Biochemist: The site on this lipocalin-like domain-containing protein from a Myxococcales bacterium mixes aromatic rings with acidic and other polar groups. How does a binder cover the greasy parts without leaving polar groups unpaired?

The target sequence: MRIVSILFAFTLLTACASEHESLQGTWSTNFDTEETITEDAWGANTIDQWDASTNTVIVRTPDDAEWSPGTYSKIIYTDPVEESFYYCIAAFGKETAEAALNEEVSVDDSDPDNAGCGDFAWTKMTLK

The starting 64-residue minibinder: QNPSIFPLTPLMEGVNGLIIKARKEREEAEKKNPKKAKELFIIEKELEKILDFLKRLAQEVQKQ

Co-folded model of the target and the binder:
């Protein structure tokens, strides 16, 4: 029982980490900017949590940032298809990771070029 | 370390979304309400200028 439970937990964590790993790279956005995702960072923000089972990432803006220093944001992302994926900033600039995670925003990934990030379109990432 | 553009991303998402909404409403109005369509086109173009400015600002932030 205990050994099986531990193996099950490790399997879930490994699957979650593999999707994080698959999104690592340098991407061009539909705003003509560039963003690099690594094990520890999404652009200049540090990754606080990555939950691949819900496609949710919590990031923290560094304390020395000019704007929104030390705050947390929630990113919801789509699974990549043909070297592209979309993301939505579903919470921005929260005082704690819990506040960012618990922010309720309407998110619908069925037409991300045009809608579903709250009232707006998603950000498109295309692998460079 | 590169400065974060993340403060600009939600703003660009919002302005881009407003452009999409204005364009859709303009296209729906073109036959039935040409005056409204002209007003929406002006709004659409002003929002495009704002988005272009934000894109340039984001690119400048990334170069630093």
């Amino acid at each position: 029982m205990r050994i099986v439970s531990i193996l099950f937990a490790f399997t879930l964590l490994t699957a979650c980490a593999s999707e994080h790993e698959s999104l690592q790279g340098t991407w061009s956005t539909n705003f003509d900017t560039e963003e690099t995702i690594t094990e520890d960072a999404w652009g200049a923000n540090t990754i606080d949590q990555w939950d691949a089972s819900t496609n949710t990432v919590i990031v923290r803006t560094p304390d020395d940032a000019e704007w929104s220093p030390g705050t947390y944001s929630k990113i919801i992302y789509t699974d990549p298809v043909e070297e592209s994926f979309y993301y939505c900033i579903a919470a921005f600039g929260k005082e704690t990771a819990e506040a960012a995670l618990n922010e309720e925003v309407s998110v619908d990934d069925s037409d991300p070029d045009n809608a579903g990030c709250g009232d707006f379109a998603w950000t498109k990432m295309t692998l460079k | 370390q590169n400065p974060s553009i993340f403060p600009l991303t939600p703003l660009m998402e919002g302005v881009n979304g407003l452009i999409i909404k204005a364009r859709k409403e303009r296209e729906e109005a073109e036959k039935k309400n040409p005056k409204k369509a002209k007003e929406l086109f002006i709004i659409e173009k002003e929002l495009e200028k704002i988005l272009d400015f934000l894109k340039r600002l984001a690119q400048e932030v990334q170069k630093q």

Structural biologist: All structures and binding changes here are computed, not measured. Each mutant is built on the running best, initially the starting design, and compared with it.

Biochemist: Does N16A+L18I bind more tightly than the running best?

Structural biologist: No, less tightly, by prediction. Both swaps sit in the binder's first helix, but neither design docks reliably, so contacts offer no explanation.

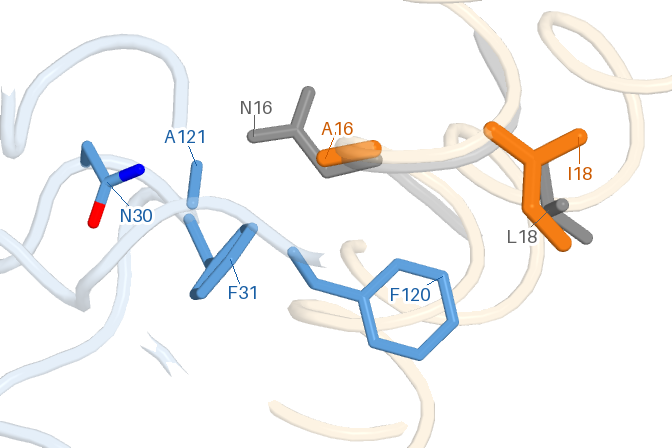
N16A+L18I near target Phe31 and Ala121, with old side chains gray, new ones orange and target residues blue. Only one of the repeated predictions is pictured each time, with dashes for its possible hydrogen bonds; the text goes by what most predictions agree on, which may be fewer bonds.

Biochemist: What does L8F+Q62G do to the interaction?

Structural biologist: It loosens the predicted interaction. The first helix gains a ring and the second loses an amide, with the placement still uncertain.

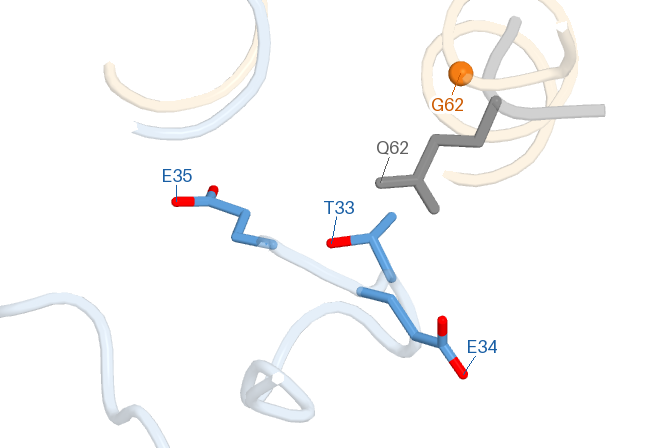
Q62G near target Thr33, Glu34 and Glu35.

Biochemist: Does M12A strengthen or weaken the complex?

Structural biologist: It weakens the modelled complex. The first helix loses hydrophobic surface, though what that surface touches is unresolved.

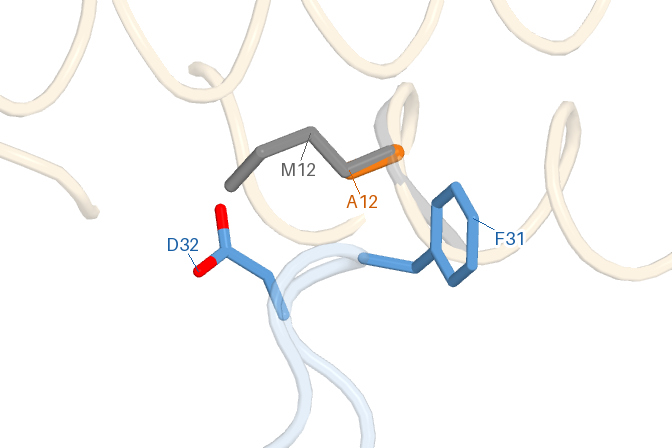
M12A near target Phe31 and Asp32, with the old binder overlaid on the new pose.

Biochemist: Is F6R likely to strengthen binding?

Structural biologist: No, weaker binding is predicted. A positive charge replaces a first-helix ring, with no dependable arrangement to interpret.

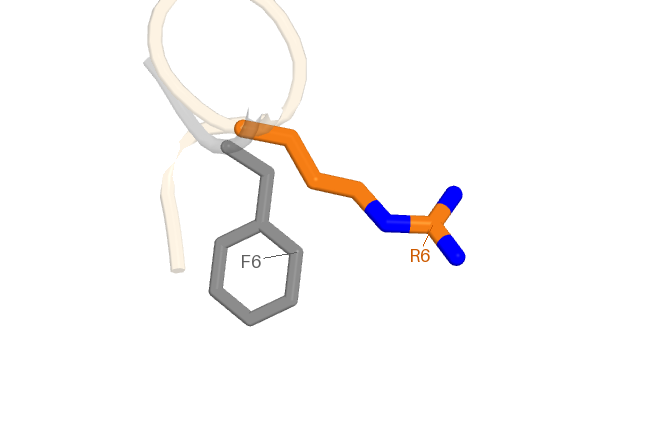
F6R, with the old binder overlaid on the new pose.

Biochemist: Would F6T+E13Y hurt the binder's grip?

Structural biologist: Yes, the expected grip weakens. The first helix loses one ring and gains another in place of an acid, without settling on the target.

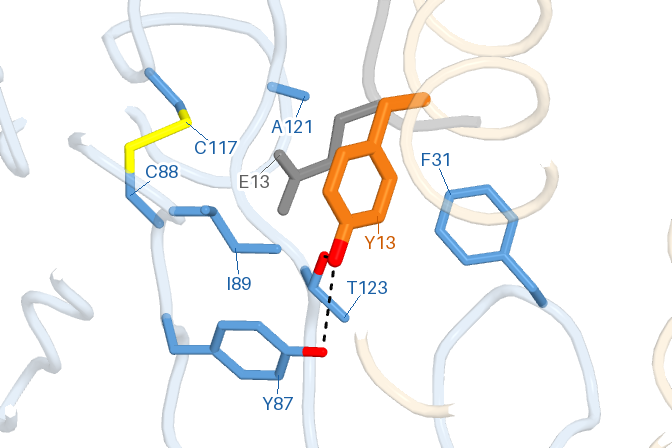
E13Y near target Phe31, Tyr87 and Ile89.

Biochemist: Would E13F be preferred over the running best?

Structural biologist: No, the running best is predicted to bind better. Docking stays uncertain, so simply removing this charge seems insufficient.

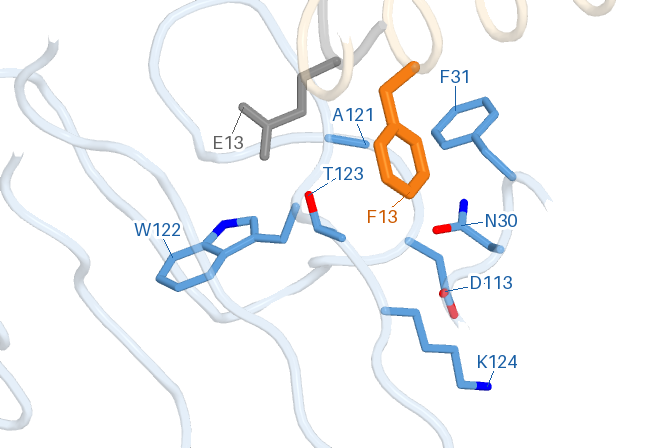
E13F near target Phe31, Trp122 and Thr123.

Biochemist: Does S4T+E13Q bind more tightly?

Structural biologist: Yes, far more tightly in the prediction, and it becomes the running best. The first helix now has a defined place. Binder Gln13 nestles against target Phe31, Ile89, Phe120 and Ala121. It hydrogen-bonds to target Thr123 and the backbone of Tyr87 and Ile89, while its own backbone bonds to that of Ala121. Binder Thr4 only grazes target Ala44.

Glutamine's amide both donates and accepts hydrogen bonds, whereas glutamate's carboxylate only accepts and is costly to bury. That plausibly suits this spot, but the swaps arrive together and share the credit.

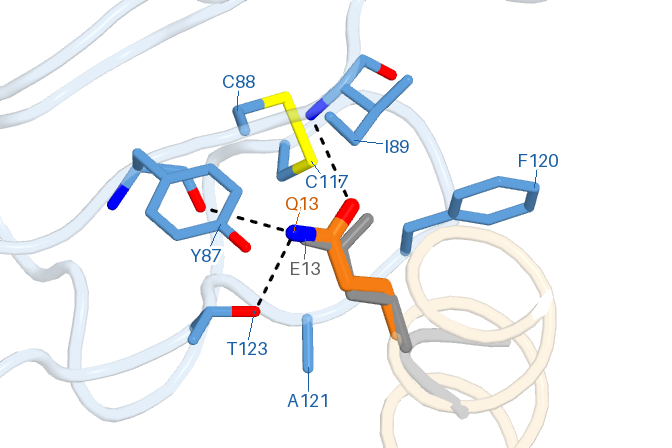
E13Q near target Tyr87, Ile89, Ala121 and Thr123.

Biochemist: What does T9M do to the interaction?

Structural biologist: It greatly loosens the computed interaction. Binder Thr9, in the first helix, rests against target Tyr87 and Ile89; methionine meets Phe31 instead. Packing appears elsewhere, but binder Gln13 loses its hydrogen bonds to the target backbone. The longer side chain may displace the helix.

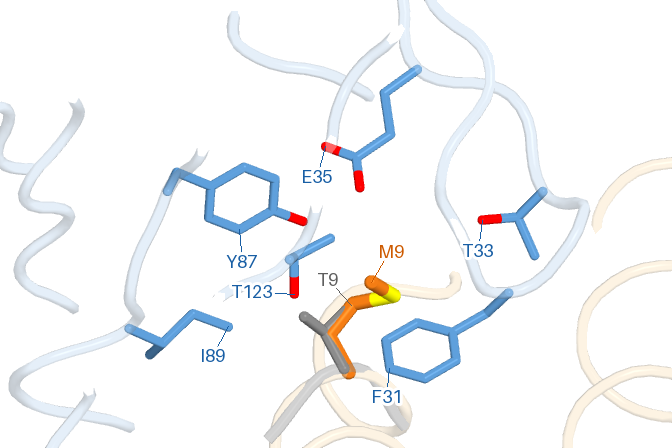
T9M near target Phe31, Tyr87 and Ile89.

Biochemist: Does I20T+K55F strengthen or weaken the complex?

Structural biologist: It sharply weakens the predicted complex, leaving no reliable docking. Beforehand, binder Ile20 in the first helix touches target Asn114, while binder Lys55 in the second lies against target Phe31 and forms a salt bridge with Asp32. Threonine is less hydrophobic and phenylalanine cannot pair with an acid; either could matter.

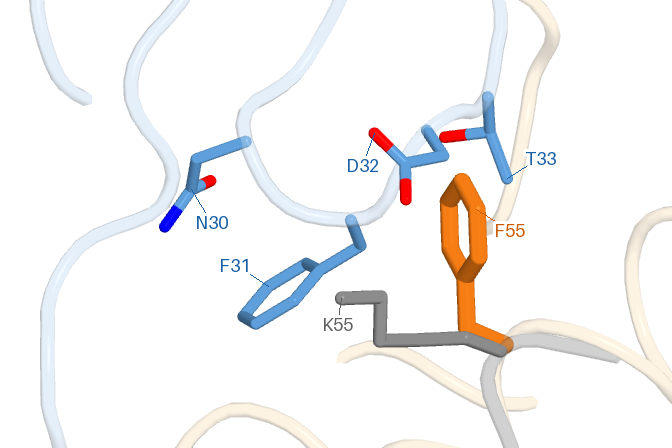
K55F near target Phe31 and Asp32, with the mutant overlaid on the earlier pose.

Biochemist: Is K55R+A58S likely to strengthen binding?

Structural biologist: No, predicted binding is much weaker and the placement becomes uncertain. Arginine keeps the charge that pairs with target Asp32, and binder Ala58 only brushes target Thr33, so the old contacts hardly explain so large a loss.

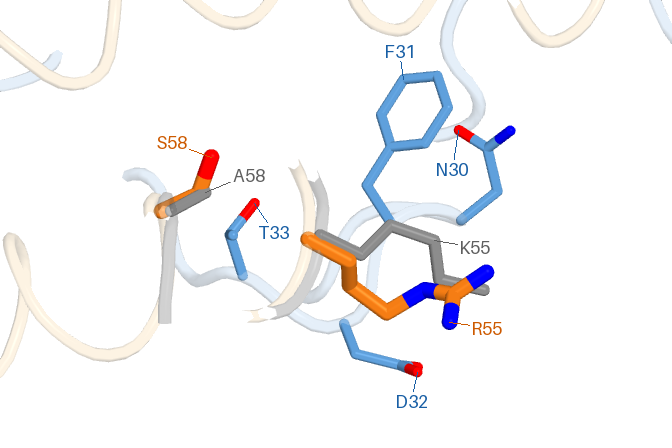
K55R+A58S near target Phe31, Asp32 and Thr33.

Biochemist: Would N16Q hurt the grip?

Structural biologist: Yes, it is expected to weaken binding. Either amide touches target Phe31 and Ala121, but binder Gln13 loses its bonds to the backbone of target Tyr87 and Ile89. An extra methylene apparently disturbs the neighbor one helical turn away.

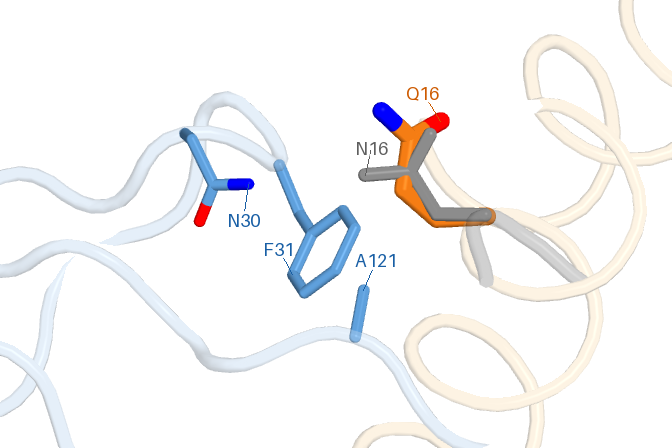
N16Q near target Asn30, Phe31 and Ala121.

Biochemist: Would Q59A be preferred for engaging the target?

Structural biologist: No, the prediction favors the running best. Binder Gln59, in the second helix, touches target Asp32 and hydrogen-bonds to its backbone. Alanine keeps no lasting contact, suggesting that the amide's reach and bonding matter.

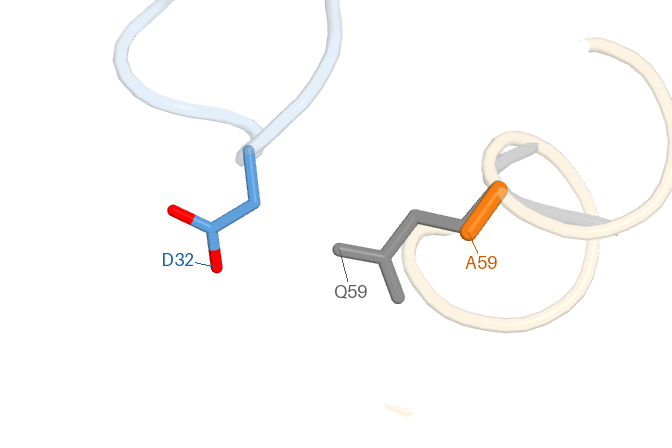
Q59A near target Asp32.

Biochemist: Does A58I+Q62N bind more tightly?

Structural biologist: No, far less tightly in the model, with no settled arrangement. Binder Gln62 ordinarily lies against target Thr33 and bonds to the backbone of Glu34. Asparagine may fall short, or isoleucine may crowd target Thr33; the two effects cannot be separated.

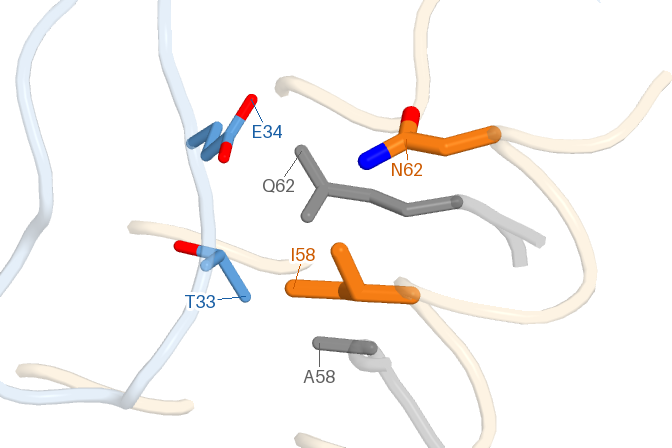
A58I+Q62N near target Thr33 and Glu34.

Biochemist: What does P7F do to the interaction?

Structural biologist: It tightens the predicted interaction and is carried forward. In the first helix, binder Pro7 touches target Trp67, while phenylalanine reaches both Trp67 and Phe92. Binder Phe6 also gains target Ile75. The added nonpolar packing seems to outweigh two losses: binder Ile5's contact with target Thr33, and binder Gln13's bond to target Ile89.

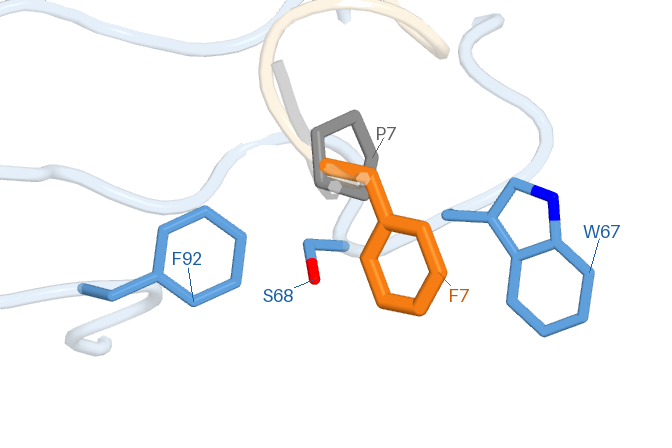
P7F near target Trp67, Ser68 and Phe92.

Biochemist: Does Q1E strengthen or weaken the complex?

Structural biologist: Neither appreciably, by prediction, so the running best stays. Binder Gln1, in the terminal loop, skims target Gly43 and Ala44. Glutamate sits against them and hydrogen-bonds to Thr36, but a bond at a chain end may merely replace one with water.

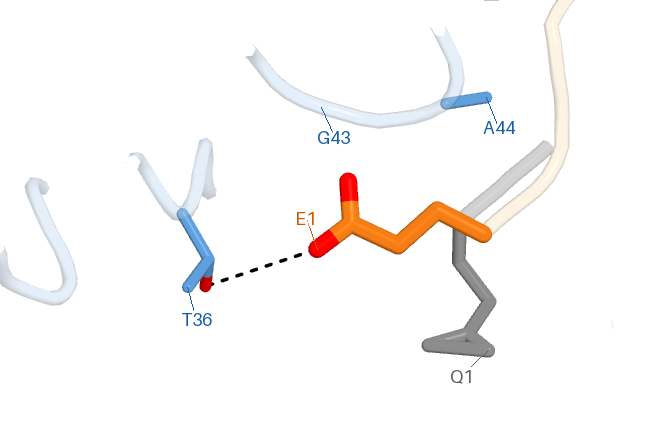
Q1E near target Thr36, Gly43 and Ala44.

Biochemist: Is P10L likely to strengthen binding?

Structural biologist: Yes, stronger binding is predicted, making this the running best. Leucine keeps proline's contacts with target Ile89 and Phe92 and adds Phe120. Binder Gln13 regains its bond to target Ile89, although binder Lys55 loses its salt bridge. The gain could reflect fuller packing or removal of a proline, which lacks the backbone NH that helices use for hydrogen bonding.

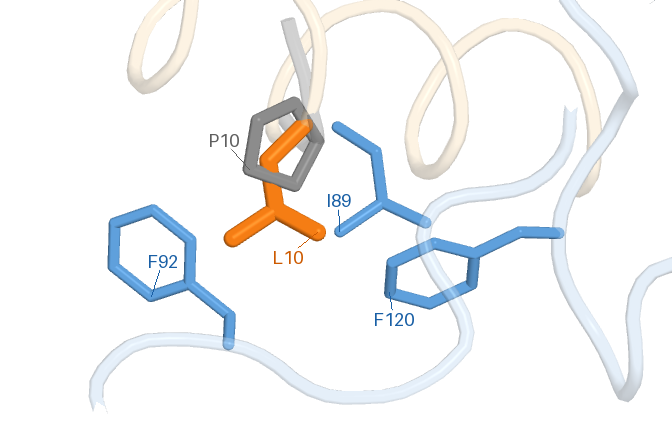
P10L near target Ile89, Phe92 and Phe120.

Biochemist: Would L10G hurt the grip?

Structural biologist: No, predicted binding holds about steady, and leucine stays. Glycine scarcely reaches target Ile89 and Phe120, and binder Thr9 loses contact with target Ile89. Since shedding that packing costs so little, leucine's advantage over proline may come mostly from the backbone.

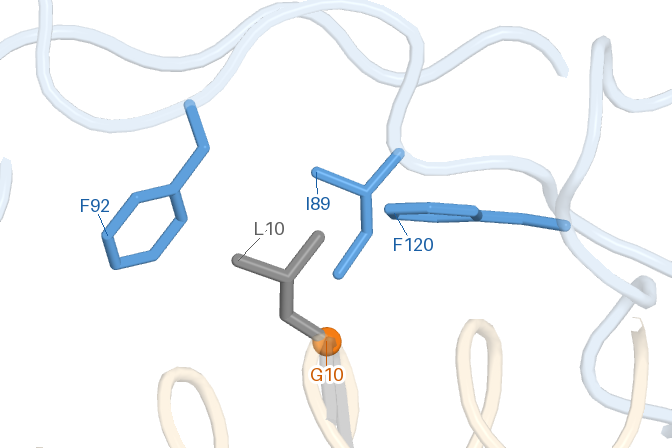
L10G near target Ile89, Phe92 and Phe120.

Biochemist: Would M12F+Q13L be preferred over the running best?

Structural biologist: No, the running best is predicted to bind far better, and the mutant has no trustworthy placement. Leucine cannot reproduce binder Gln13's side-chain hydrogen bonds, a plausible cause, though replacing binder Met12 with a rigid ring beside target Phe31 may contribute.

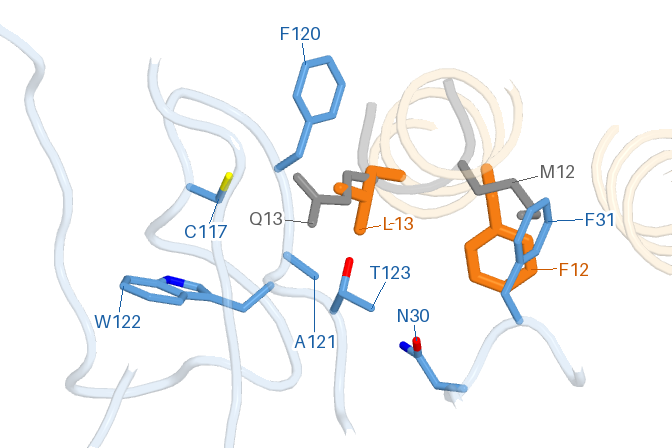
M12F+Q13L near target Phe31, Ala121 and Thr123.

Biochemist: Does Q1L+M12W bind more tightly?

Structural biologist: No, far less tightly, as computed. Binder Leu1 keeps target Ala44 but loses Gly43. Where binder Met12 touches only target Phe31, tryptophan adds Asn30, Trp122 and Thr123. Despite further contacts elsewhere, binder Gln13 loses target Phe31 and its bond to Tyr87, and binder Leu10 loses target Phe120. The pair seems to broaden the contact at the expense of the central fit.

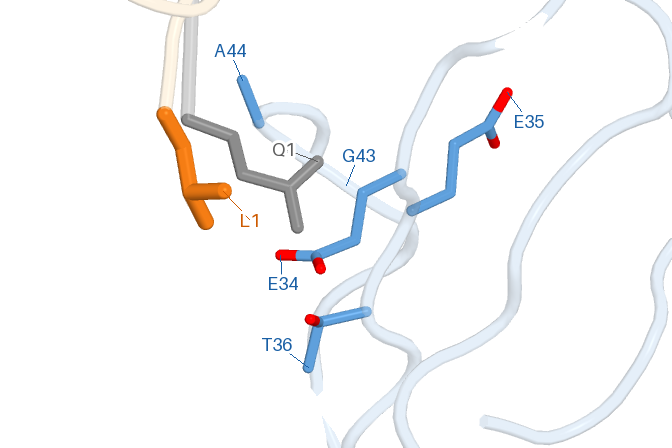
Q1L near target Thr36, Gly43 and Ala44.

Biochemist: Which design is best overall?

Structural biologist: The one carrying S4T+P7F+P10L+E13Q, with a confidently modelled interface and far better predicted binding than the start.

Its sequence: QNPTIFFLTLLMQGVNGLIIKARKEREEAEKKNPKKAKELFIIEKELEKILDFLKRLAQEVQKQ

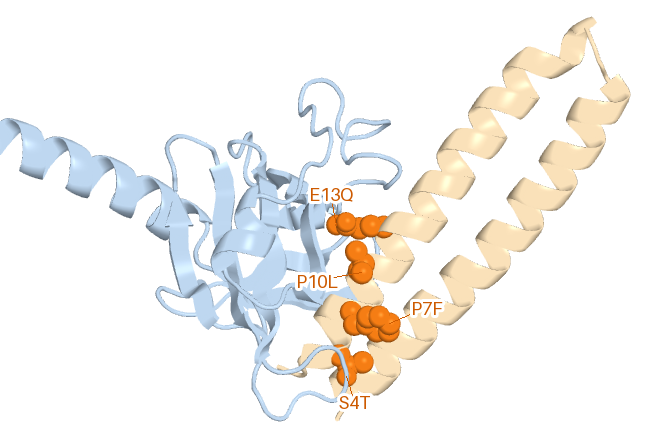
The final complex, with the target pale blue, the binder pale orange and side chains that differ from the start as orange spheres.

Biochemist: What does this target want from a binder?

Structural biologist: The predictions favor a precisely placed amide surrounded by nonpolar packing. Binder Gln13 supplies the amide, reaching the backbone of target Tyr87 and Ile89, and compact Thr9 and Asn16 on the binder fare better than the longer replacements tried. Aromatic binder Phe6 and Phe7 cover the patch around target Trp67, Ile75 and Phe92. At binder position 10, leucine or glycine serves, apparently because neither is proline. Along the second helix, binder Gln59 and Gln62 offer long amides to the backbone of target Asp32 and Glu34, while binder Met12, Leu51 and Lys55 rest against target Phe31.

The predictions discourage acidic or hydrophobic residues at binder position 13, extra bulk around it, and trimming the second helix's glutamines. They also favor keeping binder Met12, Lys55 and Ala58, although, on the well-docked designs, the evidence for these and Gln62 comes only from paired swaps.